Interviewer: The target is a helix-turn-helix domain protein from Planctomycetota: MALQNNSNSNEKTWPARPKNFPDLMTPTEAAMFLRLDQTGHTPKSAKRTLNYWRDNGFLNATKYARRVWFLKQELEKFLHKKTES

The starting antibody Fv, numbered sequentially along each chain, is: VH: EVQLQESGPSLVKPSQTLSLTCSVTGDSVTRGYWSWIRKFPGNKLEYMGYINPSGSTSYHPSLKSRISITRDTSKNQYYLQLNSVTTEDTATYYCARTGYDYWGQGTSVTVSS VL: DIVLTQSPATLSVTPGDSVSLSCRASQSVSSYLHWYQQKSHESPRLLIKYTDERASGIPSRFSGSGSGTDFTLSINSVETEDFGMYFCQQSGGDPYTFGGGTKLEIK

Predicted structure:
Amino acid sequence: MALQNNSNSNEKTWPARPKNFPDLMTPTEAAMFLRLDQTGHTPKSAKRTLNYWRDNGFLNATKYARRVWFLKQELEKFLHKKTES
Amino acid sequence: EVQLQESGPSLVKPSQTLSLTCSVTGDSVTRGYWSWIRKFPGNKLEYMGYINPSGSTSYHPSLKSRISITRDTSKNQYYLQLNSVTTEDTATYYCARTGYDYWGQGTSVTVSS
Amino acid sequence: DIVLTQSPATLSVTPGDSVSLSCRASQSVSSYLHWYQQKSHESPRLLIKYTDERASGIPSRFSGSGSGTDFTLSINSVETEDFGMYFCQQSGGDPYTFGGGTKLEIK
């Protein structure tokens, strides 16, 4: 395991999981919130999965401060829709 | 299979409102980002705006005072209104779904007296 | 607004040549950069989405690369059906914007 500065270059390894997820998440944080880091995804493939969900209207992103973010509330809504009723 | 089809007038007089309809089959207009894009003479493309899954819109700043994108989920259609048109609005207008290769055939609109 | 600057404006090549088309963003769009082809009298055709993901049905001679502000569309061994206009488009910020296009033409 290489020890690296935790930059936003997530092509090969996941950064440490946050102990507390913020209300406004980067794509990498959103992927870990959804536990994609624990389902066999690389950081790159997880971002592609988030893009797929956005493109199909399953998940809304927030564009703010020149970046793409995900609100915790939107991720929770997404998980609720995935829950059998 | 998803299909998009533009409909509306081919000729509009200056100062009038251009109204176009995009009819969608094979997918719901409540899923994804549904866009209006136009091509000017000279092969320049302009992303006019979109409506997202929540019904929120985003518009090109140069059009913000004149443009409206809306949808009717019961008819599975979305619409473009462009107010106060001038000859500079002459273009081919496309409806499209962002992120997929789903485009209408385009409709040519001429703004002329 | 995020301005996308495409270069060159025109690229004249012989079938069989390999080419690269540039798209530079005025600010970072992360990986949210897409490439379209448009031939005369046709609707635009999505080639590459999210920097490097080929759209369905796109031949492997098309590839994309880059990140942030600097993006490239590569066409390995240009075929006669590849001539036409190429546009980049970003979805990293609102409003979405297109580049001015690169015309790929036969030499």
């Amino acid at each position: 395991m290489a020890l690296q500065n935790n930059s936003n270059s997530n092509e090969k390894t996941w950064p440490a999981r946050p102990k507390n997820f913020p209300d406004l998440m980067t794509p990498t944080e959103a992927a870990m919130f959804l536990r994609l880091d624990q389902t066999g995804h690389t950081p790159k493939s997880a971002k592609r999965t988030l893009n797929y969900w956005r493109d199909n209207g399953f998940l809304n992103a927030t564009k703010y401060a020149r970046r793409v973010w995900f609100l915790k509330q939107e991720l929770e809504k997404f998980l609720h829709k995935k829950t059998e009723s | 299979e998803v299909q998009l089809q533009e409909s509306g007038p081919s000729l509009v007089k200056p100062s009038q409102t251009l109204s176009l309809t995009c009819s969608v089959t094979g997918d719901s207009v409540t899923r994804g980002y549904w866009s209006w894009i136009r091509k000017f003479p000279g092969n320049k493309l302009e992303y006019m705006g979109y409506i997202n899954p929540s019904g929120s819109t985003s518009y090109h700043p140069s059009l913000k005072s004149r443009i409206s994108i809306t949808r009717d989920t019961s008819k599975n259609q979305y619409y473009l209104q462009l107010n106060s048109v001038t000859t500079e609005d002459t273009a081919t207008y496309y409806c499209a779904r962002t992120g997929y290769d789903y485009w209408g055939q385009g409709t040519s609109v001429t703004v002329s007296s | 607004d995020i301005v996308l600057t495409q270069s060159p404006a025109t690229l004249s090549v012989t079938p069989g040549d390999s080419v690269s088309l540039s798209c530079r963003a005025s600010q970072s769009v992360s990986s949210y950069l897409h490439w379209y082809q448009q031939k005369s009298h046709e609707s635009p055709r999505l080639l590459i989405k999210y920097t490097d993901e080929r759209a369905s049905g796109i031949p492997s001679r098309f590839s994309g690369s880059g990140s942030g502000t600097d993006f490239t569309l590569s066409i390995n061994s240009v075929e006669t059906e590849d001539f036409g206009m190429y546009f980049c488009q970003q979805s990293g910020g609102d409003p979405y914007t297109f580049g001015g296009g690169t015309k790929l033409e036969i030499k």

Designer: Every structure and outcome here is computed, with nothing measured at the bench.

Interviewer: In the first round, would serine in place of heavy Tyr100, in CDR-H3, hurt the binder's grip?

Designer: No, predicted binding holds steady. Tyrosine rests against the target's Asp55 and Asn56 and hydrogen-bonds to Asn56, while serine makes no lasting contact. Heavy Arg97 picks up a bond to Asn56 and light Tyr96 settles against the target's Lys63, which may compensate. The starting design stays as the parent, the best so far.

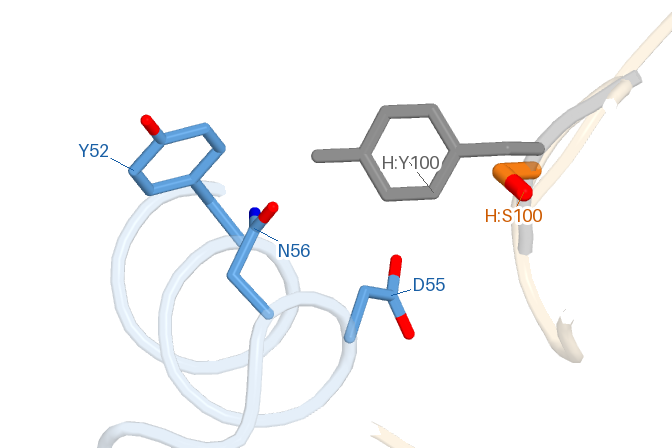
Serine in place of heavy Tyr100 near the target's Tyr52, Asp55 and Asn56, with the old side chain gray, the new one orange and target residues blue. In every panel, a dashed line is a polar contact in that particular model; the description keeps to bonds found in a majority of the models.

Interviewer: Would arginine in place of heavy Pro53, in CDR-H2, be a step backward?

Designer: Yes, modelled binding worsens. Proline sits against Gly57 in a target loop, and with arginine the antibody cannot be placed reliably. A compact, rigid ring probably suits that backbone better than a long, charged chain.

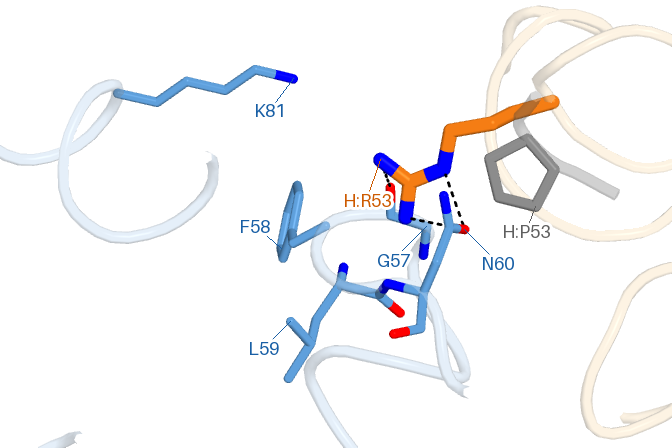
Arginine in place of heavy Pro53, with the target's Gly57, Phe58, Leu59, Asn60 and Lys81.

Interviewer: Tag proline in place of heavy Tyr33, in CDR-H1: better, worse or tie?

Designer: Worse, by prediction. Tyrosine only grazes the target's Arg54, yet with proline the binding arrangement becomes uncertain. So faint a contact hardly explains that, but proline may distort the antibody's backbone.

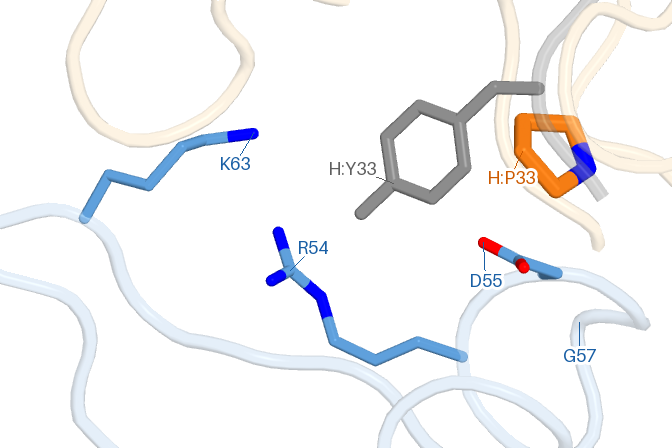
Proline in place of heavy Tyr33, with the target's Arg54, Asp55, Gly57 and Lys63.

Interviewer: With serine in place of that same Tyr33, would the antibody lose grip?

Designer: No, its expected grip stays about the same. The brush with the target's Arg54 goes, as does heavy Pro53's contact with Gly57, while light Tyr96 comes to rest on Lys63. The aromatic ring seems dispensable, but a tie leaves the parent unchanged.

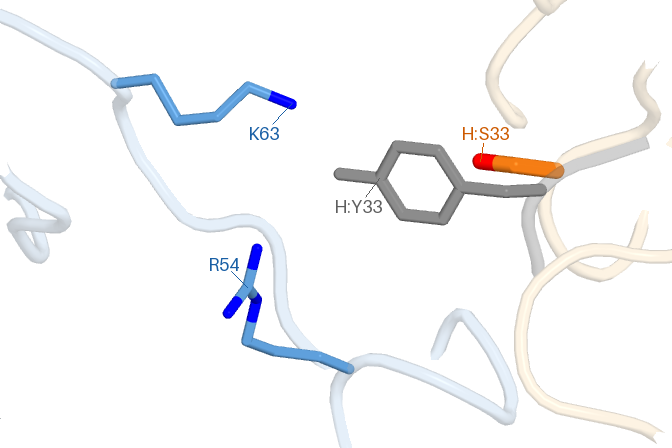
Serine in place of heavy Tyr33, with the target's Arg54 and Lys63.

Interviewer: Is tyrosine in place of light Asp94, in CDR-L3, likely to gain or lose affinity?

Designer: It is predicted to lose a great deal. Aspartate lies against Lys63, on a target strand, and forms a salt bridge with it. The tyrosine variant has no dependable docking, plausibly because a bulky neutral ring cannot supply that charge pairing.

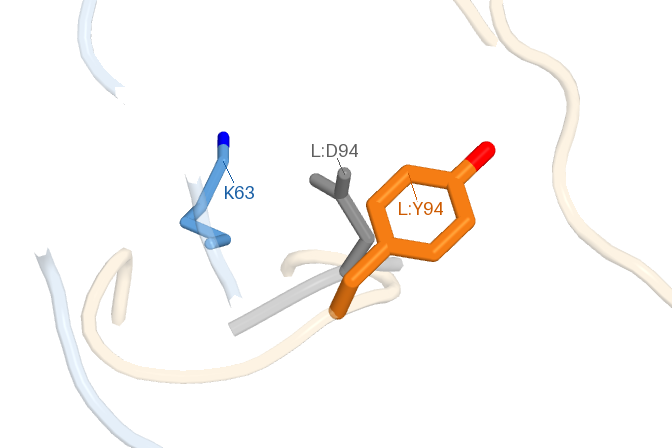
Tyrosine in place of light Asp94, overlaid on the parent's pose beside the target's Lys63.

Interviewer: Does aspartate in place of heavy Gly32, in CDR-H1, push affinity up or down?

Designer: Sharply down, in the prediction. Glycine skims the target from Arg54 through Gly57, where a helix ends, and aspartate leaves the complex ill-defined. I suspect there is little room for a side chain, particularly an acidic one near the target's Asp55.

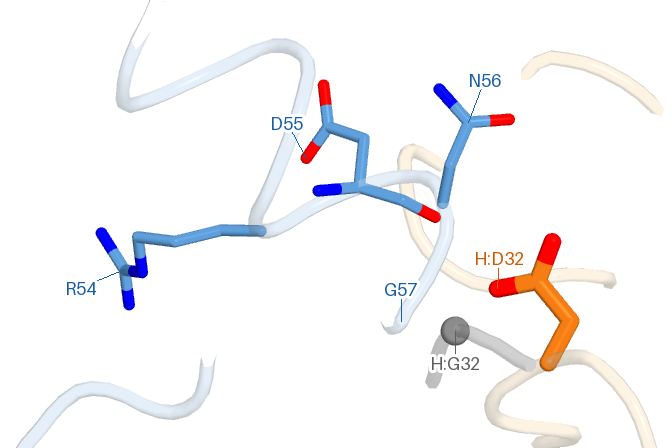
Aspartate in place of heavy Gly32, overlaid on the parent's pose with the target's Arg54, Asp55, Asn56 and Gly57.

Interviewer: Would tyrosine in place of light Ser28, together with phenylalanine in place of light Tyr50, hurt the grip?

Designer: Yes, predicted binding weakens greatly. Ser28, in CDR-L1, just reaches the target's Arg66. Tyr50, in CDR-L2, lies against the target's helical Asn51 and Asp55 and hydrogen-bonds to Asp55. No convincing fit survives, though this round alone cannot apportion the blame.

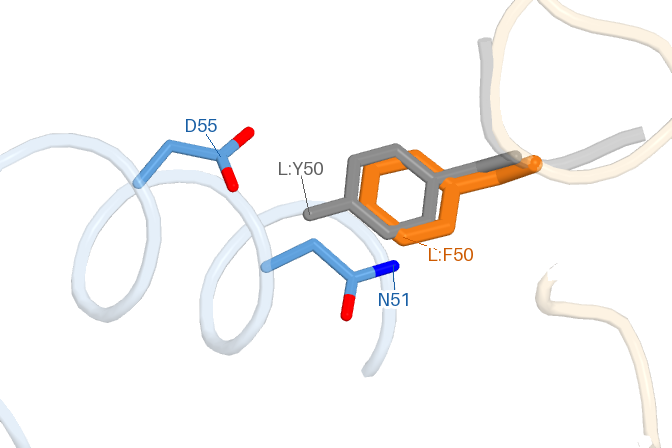
Phenylalanine in place of light Tyr50, overlaid on the parent's pose with the target's Asn51 and Asp55.

Interviewer: Would glutamine in place of light Ser91, in CDR-L3, be a step backward?

Designer: Yes, computed binding worsens. Serine makes only glancing contact with the target's Lys63, and the glutamine variant's placement is doubtful. Crowding is possible, but the contacts give no clear reason.

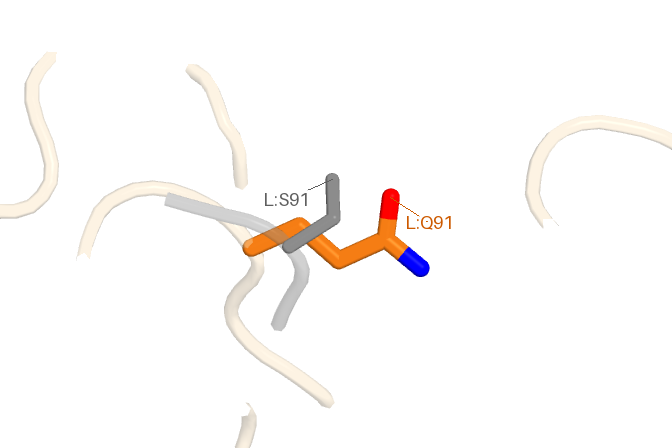
Glutamine in place of light Ser91, with no target residue close enough to be drawn.

Interviewer: How would you tag serine in place of heavy Arg31, combined with threonine in place of heavy Gly99?

Designer: Far worse, as modelled. Arg31, in CDR-H1, brushes the target's Asn56, Gly57 and Phe58, while Gly99, in CDR-H3, brushes Asp55. The variant finds no clear position on the target. Losing arginine's reach or adding a branched side chain at the glycine could each be responsible.

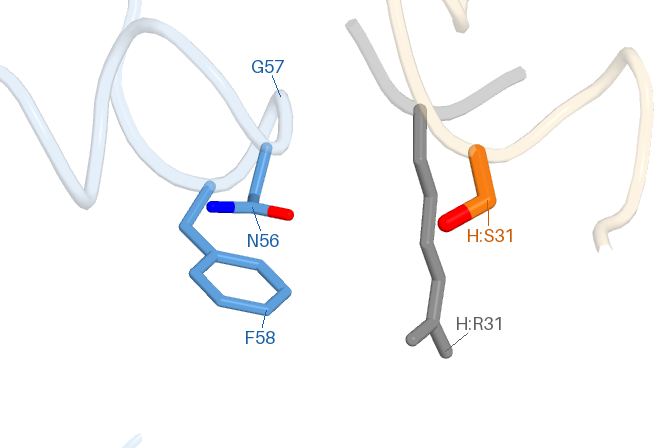
Serine in place of heavy Arg31, with the target's Asn56, Gly57 and Phe58.

Interviewer: With only phenylalanine in place of light Tyr50, would the antibody lose grip?

Designer: Yes, its predicted grip loosens greatly, and the docking is again unreliable. Phenylalanine keeps the ring but lacks the hydroxyl that bonds to the target's Asp55, so that bond appears crucial. This replacement could account for the earlier pair's result by itself.

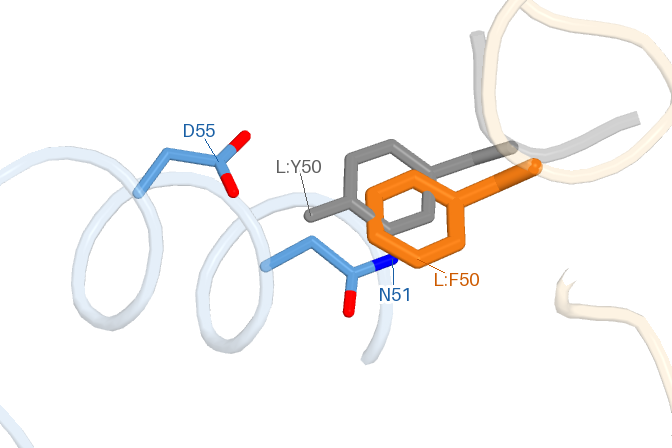
Phenylalanine alone in place of light Tyr50, overlaid on the parent's pose with the target's Asn51 and Asp55.

Interviewer: Assess isoleucine in place of light Gly92 plus leucine in place of light Asp94. Do they gain or lose affinity?

Designer: A large loss is expected. In CDR-L3, Gly92 lightly touches the target's Lys63 and Val68, and Asp94 pairs with Lys63. With both made hydrophobic, no trustworthy complex emerges. That fits a need for the salt bridge, although isoleucine's bulk may also contribute.

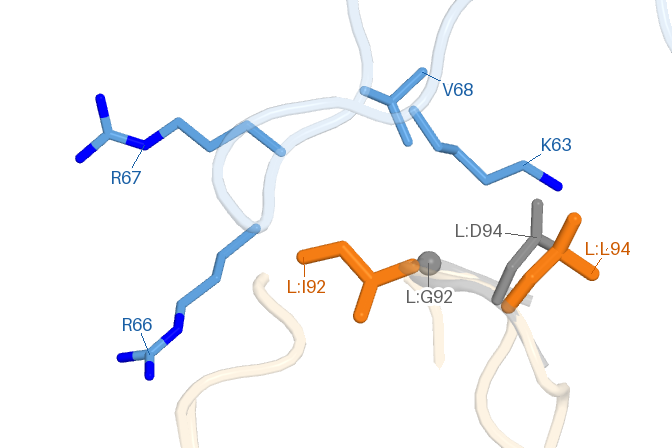
Isoleucine in place of light Gly92 and leucine in place of light Asp94, overlaid on the parent's pose with the target's Lys63, Arg66, Arg67 and Val68.

Interviewer: What is your opinion of glutamine in place of heavy Thr98, in CDR-H3: up or down?

Designer: Up, by prediction. Threonine has no stable contact, whereas the longer glutamine hydrogen-bonds to the target's Asp55, and heavy Arg97 adds a bond to Asn56. These seem to outweigh the loss of close contact between heavy Tyr100 and Asp55, and between light Asp94 and Lys63. This variant becomes the parent.

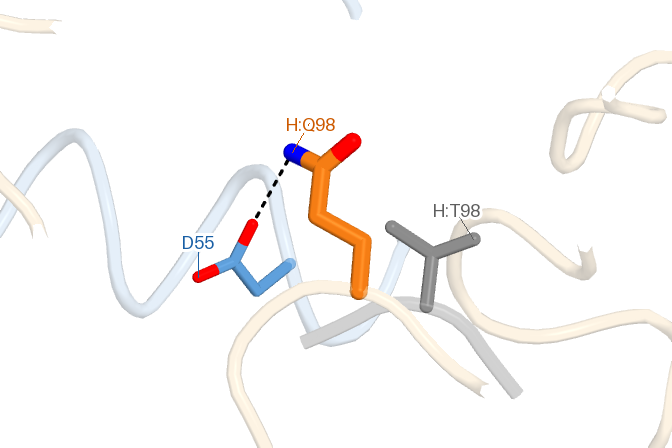
Glutamine in place of heavy Thr98, with the target's Asp55.

Interviewer: Would arginine in place of heavy Tyr33 hurt this parent's grip?

Designer: Yes, modelled binding falls steeply. Tyrosine now grazes the target's Arg54 and Asp55, and arginine leaves the orientation unresolved. Since serine is tolerated, the trouble is probably what arginine brings, perhaps a positive charge near Arg54.

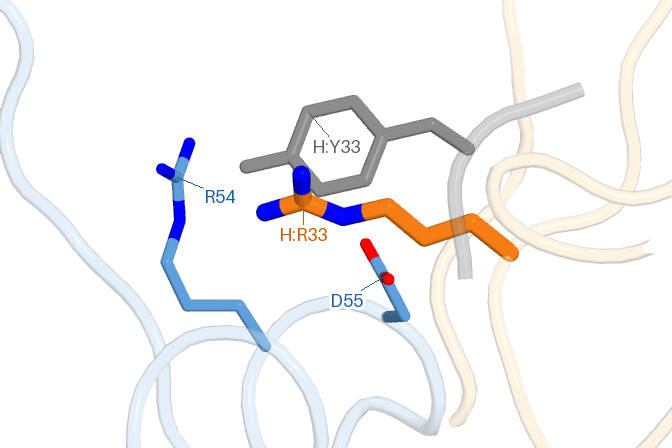
Arginine in place of heavy Tyr33, with the target's Arg54 and Asp55.

Interviewer: Would aspartate in place of light Gly93, in CDR-L3, be a step backward?

Designer: No, a predicted step forward. Glycine makes no sustained contact, while aspartate just reaches Arg66 in a target loop. The contact is faint, but opposite charges attract at a distance, which may explain the gain. Asp93 joins heavy Gln98 in the parent.

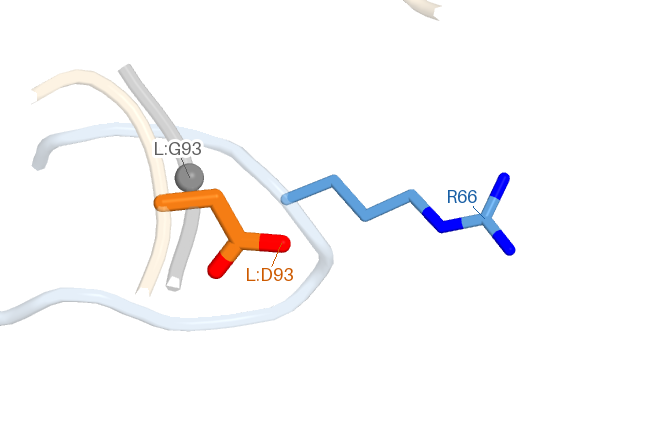
Aspartate in place of light Gly93, with the target's Arg66.

Interviewer: Better, worse or tie for lysine in place of light Tyr50?

Designer: Much worse, in the computation. Tyrosine's fit against the target's Asn51 and Asp55 gives way to an uncertain complex. Lysine could in principle pair with Asp55, but taken with phenylalanine, this suggests the site needs ring and hydroxyl together.

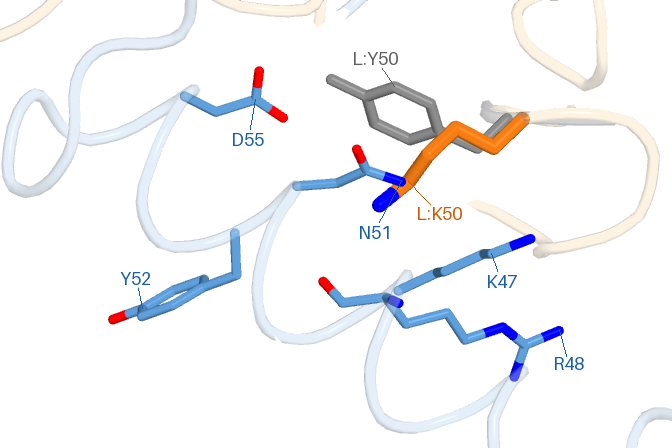
Lysine in place of light Tyr50, overlaid on the parent's pose with the target's Lys47, Arg48, Asn51, Tyr52 and Asp55.

Interviewer: If serine stood in place of heavy Gly32, would the grip loosen?

Designer: Yes, it is predicted to. Where glycine skims the target's Asp55, Asn56 and Gly57, serine hydrogen-bonds to the Asp55 backbone, but heavy Pro53 loses its seat on Gly57. Even a small side chain may push the surfaces apart, costing more than the new bond returns.

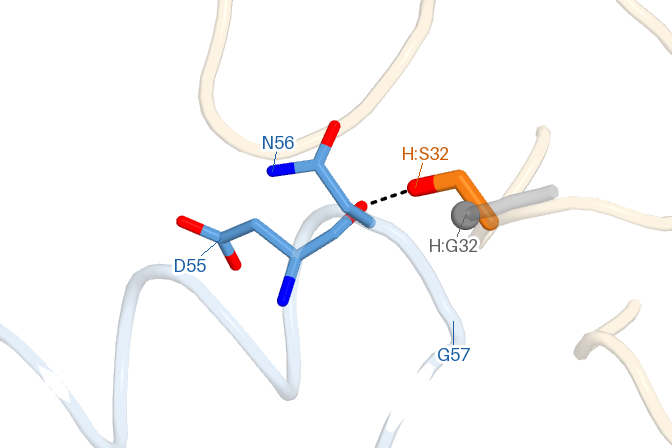
Serine in place of heavy Gly32, with the target's Asp55, Asn56 and Gly57.

Interviewer: Is tryptophan in place of light Gln27, with aspartate in place of light Ser31, both in CDR-L1, likely to gain or lose affinity?

Designer: Likely to gain, the prediction says. Glutamine both touches and hydrogen-bonds to the target's Arg66. Tryptophan gives up the bond but keeps the contact, and its broad ring suits arginine. Ser31 has no regular partner, whereas aspartate forms a salt bridge with the target's helical Lys47. Their shares cannot be separated, and both enter the parent.

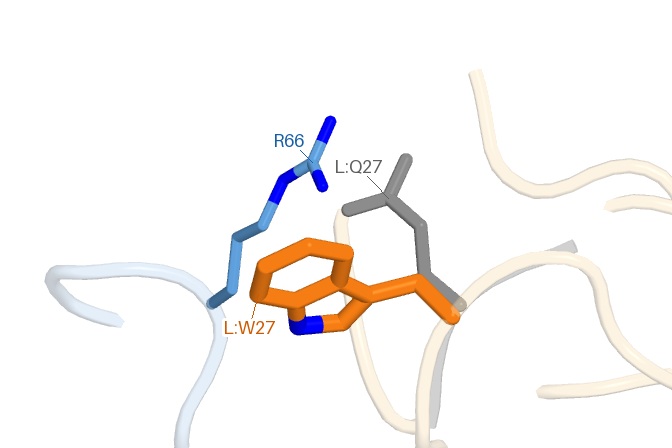
Tryptophan in place of light Gln27, with the target's Arg66.

Interviewer: Does aspartate in place of heavy Pro53 move affinity up or down?

Designer: Down, as modelled. It trades proline's contact with the target's Gly57 for a hydrogen bond to Asn60. Heavy Arg97 loses its bonds to Asp55 and Asn56, and heavy Gln98 shifts its bond from Asp55 to the Arg54 backbone, though it now rests against Asp55. Proline may help hold the heavy chain in register, so it stays.

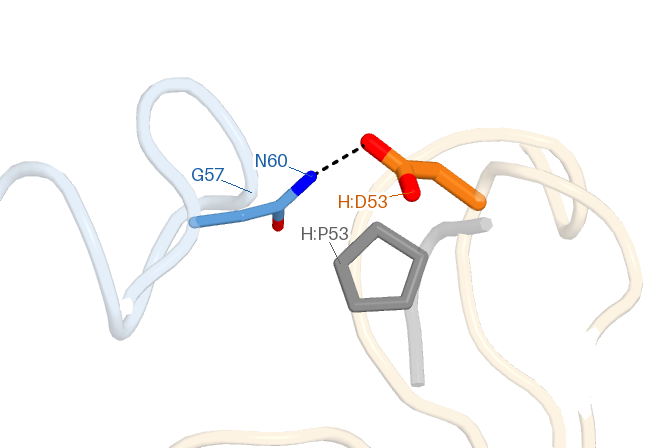
Aspartate in place of heavy Pro53, with the target's Gly57 and Asn60.

Interviewer: Which design comes out best overall?

Designer: The one with heavy Gln98 and light Trp27, Asp31 and Asp93. It is predicted to bind far better than the start, with a confidently modelled interface. Its sequence is: VH: EVQLQESGPSLVKPSQTLSLTCSVTGDSVTRGYWSWIRKFPGNKLEYMGYINPSGSTSYHPSLKSRISITRDTSKNQYYLQLNSVTTEDTATYYCARQGYDYWGQGTSVTVSS VL: DIVLTQSPATLSVTPGDSVSLSCRASWSVSDYLHWYQQKSHESPRLLIKYTDERASGIPSRFSGSGSGTDFTLSINSVETEDFGMYFCQQSGDDPYTFGGGTKLEIK

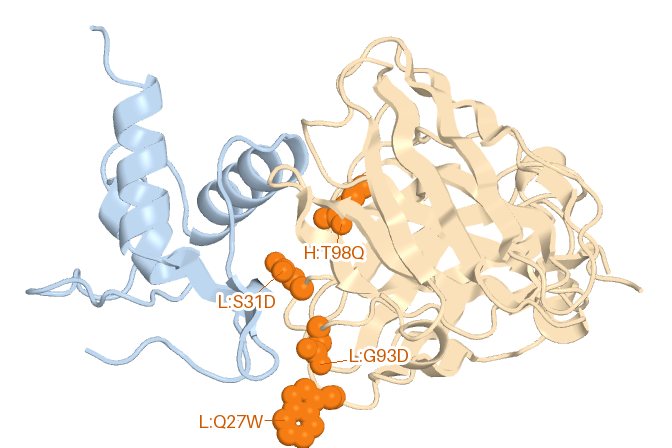
The final complex, with the target pale blue, the antibody pale orange and the side chains that differ from the start as orange spheres.

Interviewer: What does this target want from a binder?

Designer: The predictions favor acidic light-chain side chains facing its basic residues. In the final model, Asp31 pairs with the target's Lys47, Asp52 with Lys44 and Arg48, Glu53 with Arg48, Asp93 with Arg66, and Asp94 with Lys63. Aromatic rings complete that surface: light Trp27 meets Arg66, light Tyr32 meets Val68, and heavy Tyr50 and light Tyr96 hydrogen-bond to Lys63.

Around the target's Asp55 and Asn56, they favor hydrogen-bond donors: light Tyr50 with its ring and hydroxyl, heavy Arg97 and Gln98, and the more replaceable heavy Tyr100. Near the target's Gly57, they prefer compact heavy Gly32 and Pro53.

They argue against replacing those compact residues or light Tyr50, removing light Asp94's charge, lengthening light Ser91 to glutamine, or putting proline or arginine at heavy position 33. A new hydrogen bond seems to help only when the surrounding fit largely survives.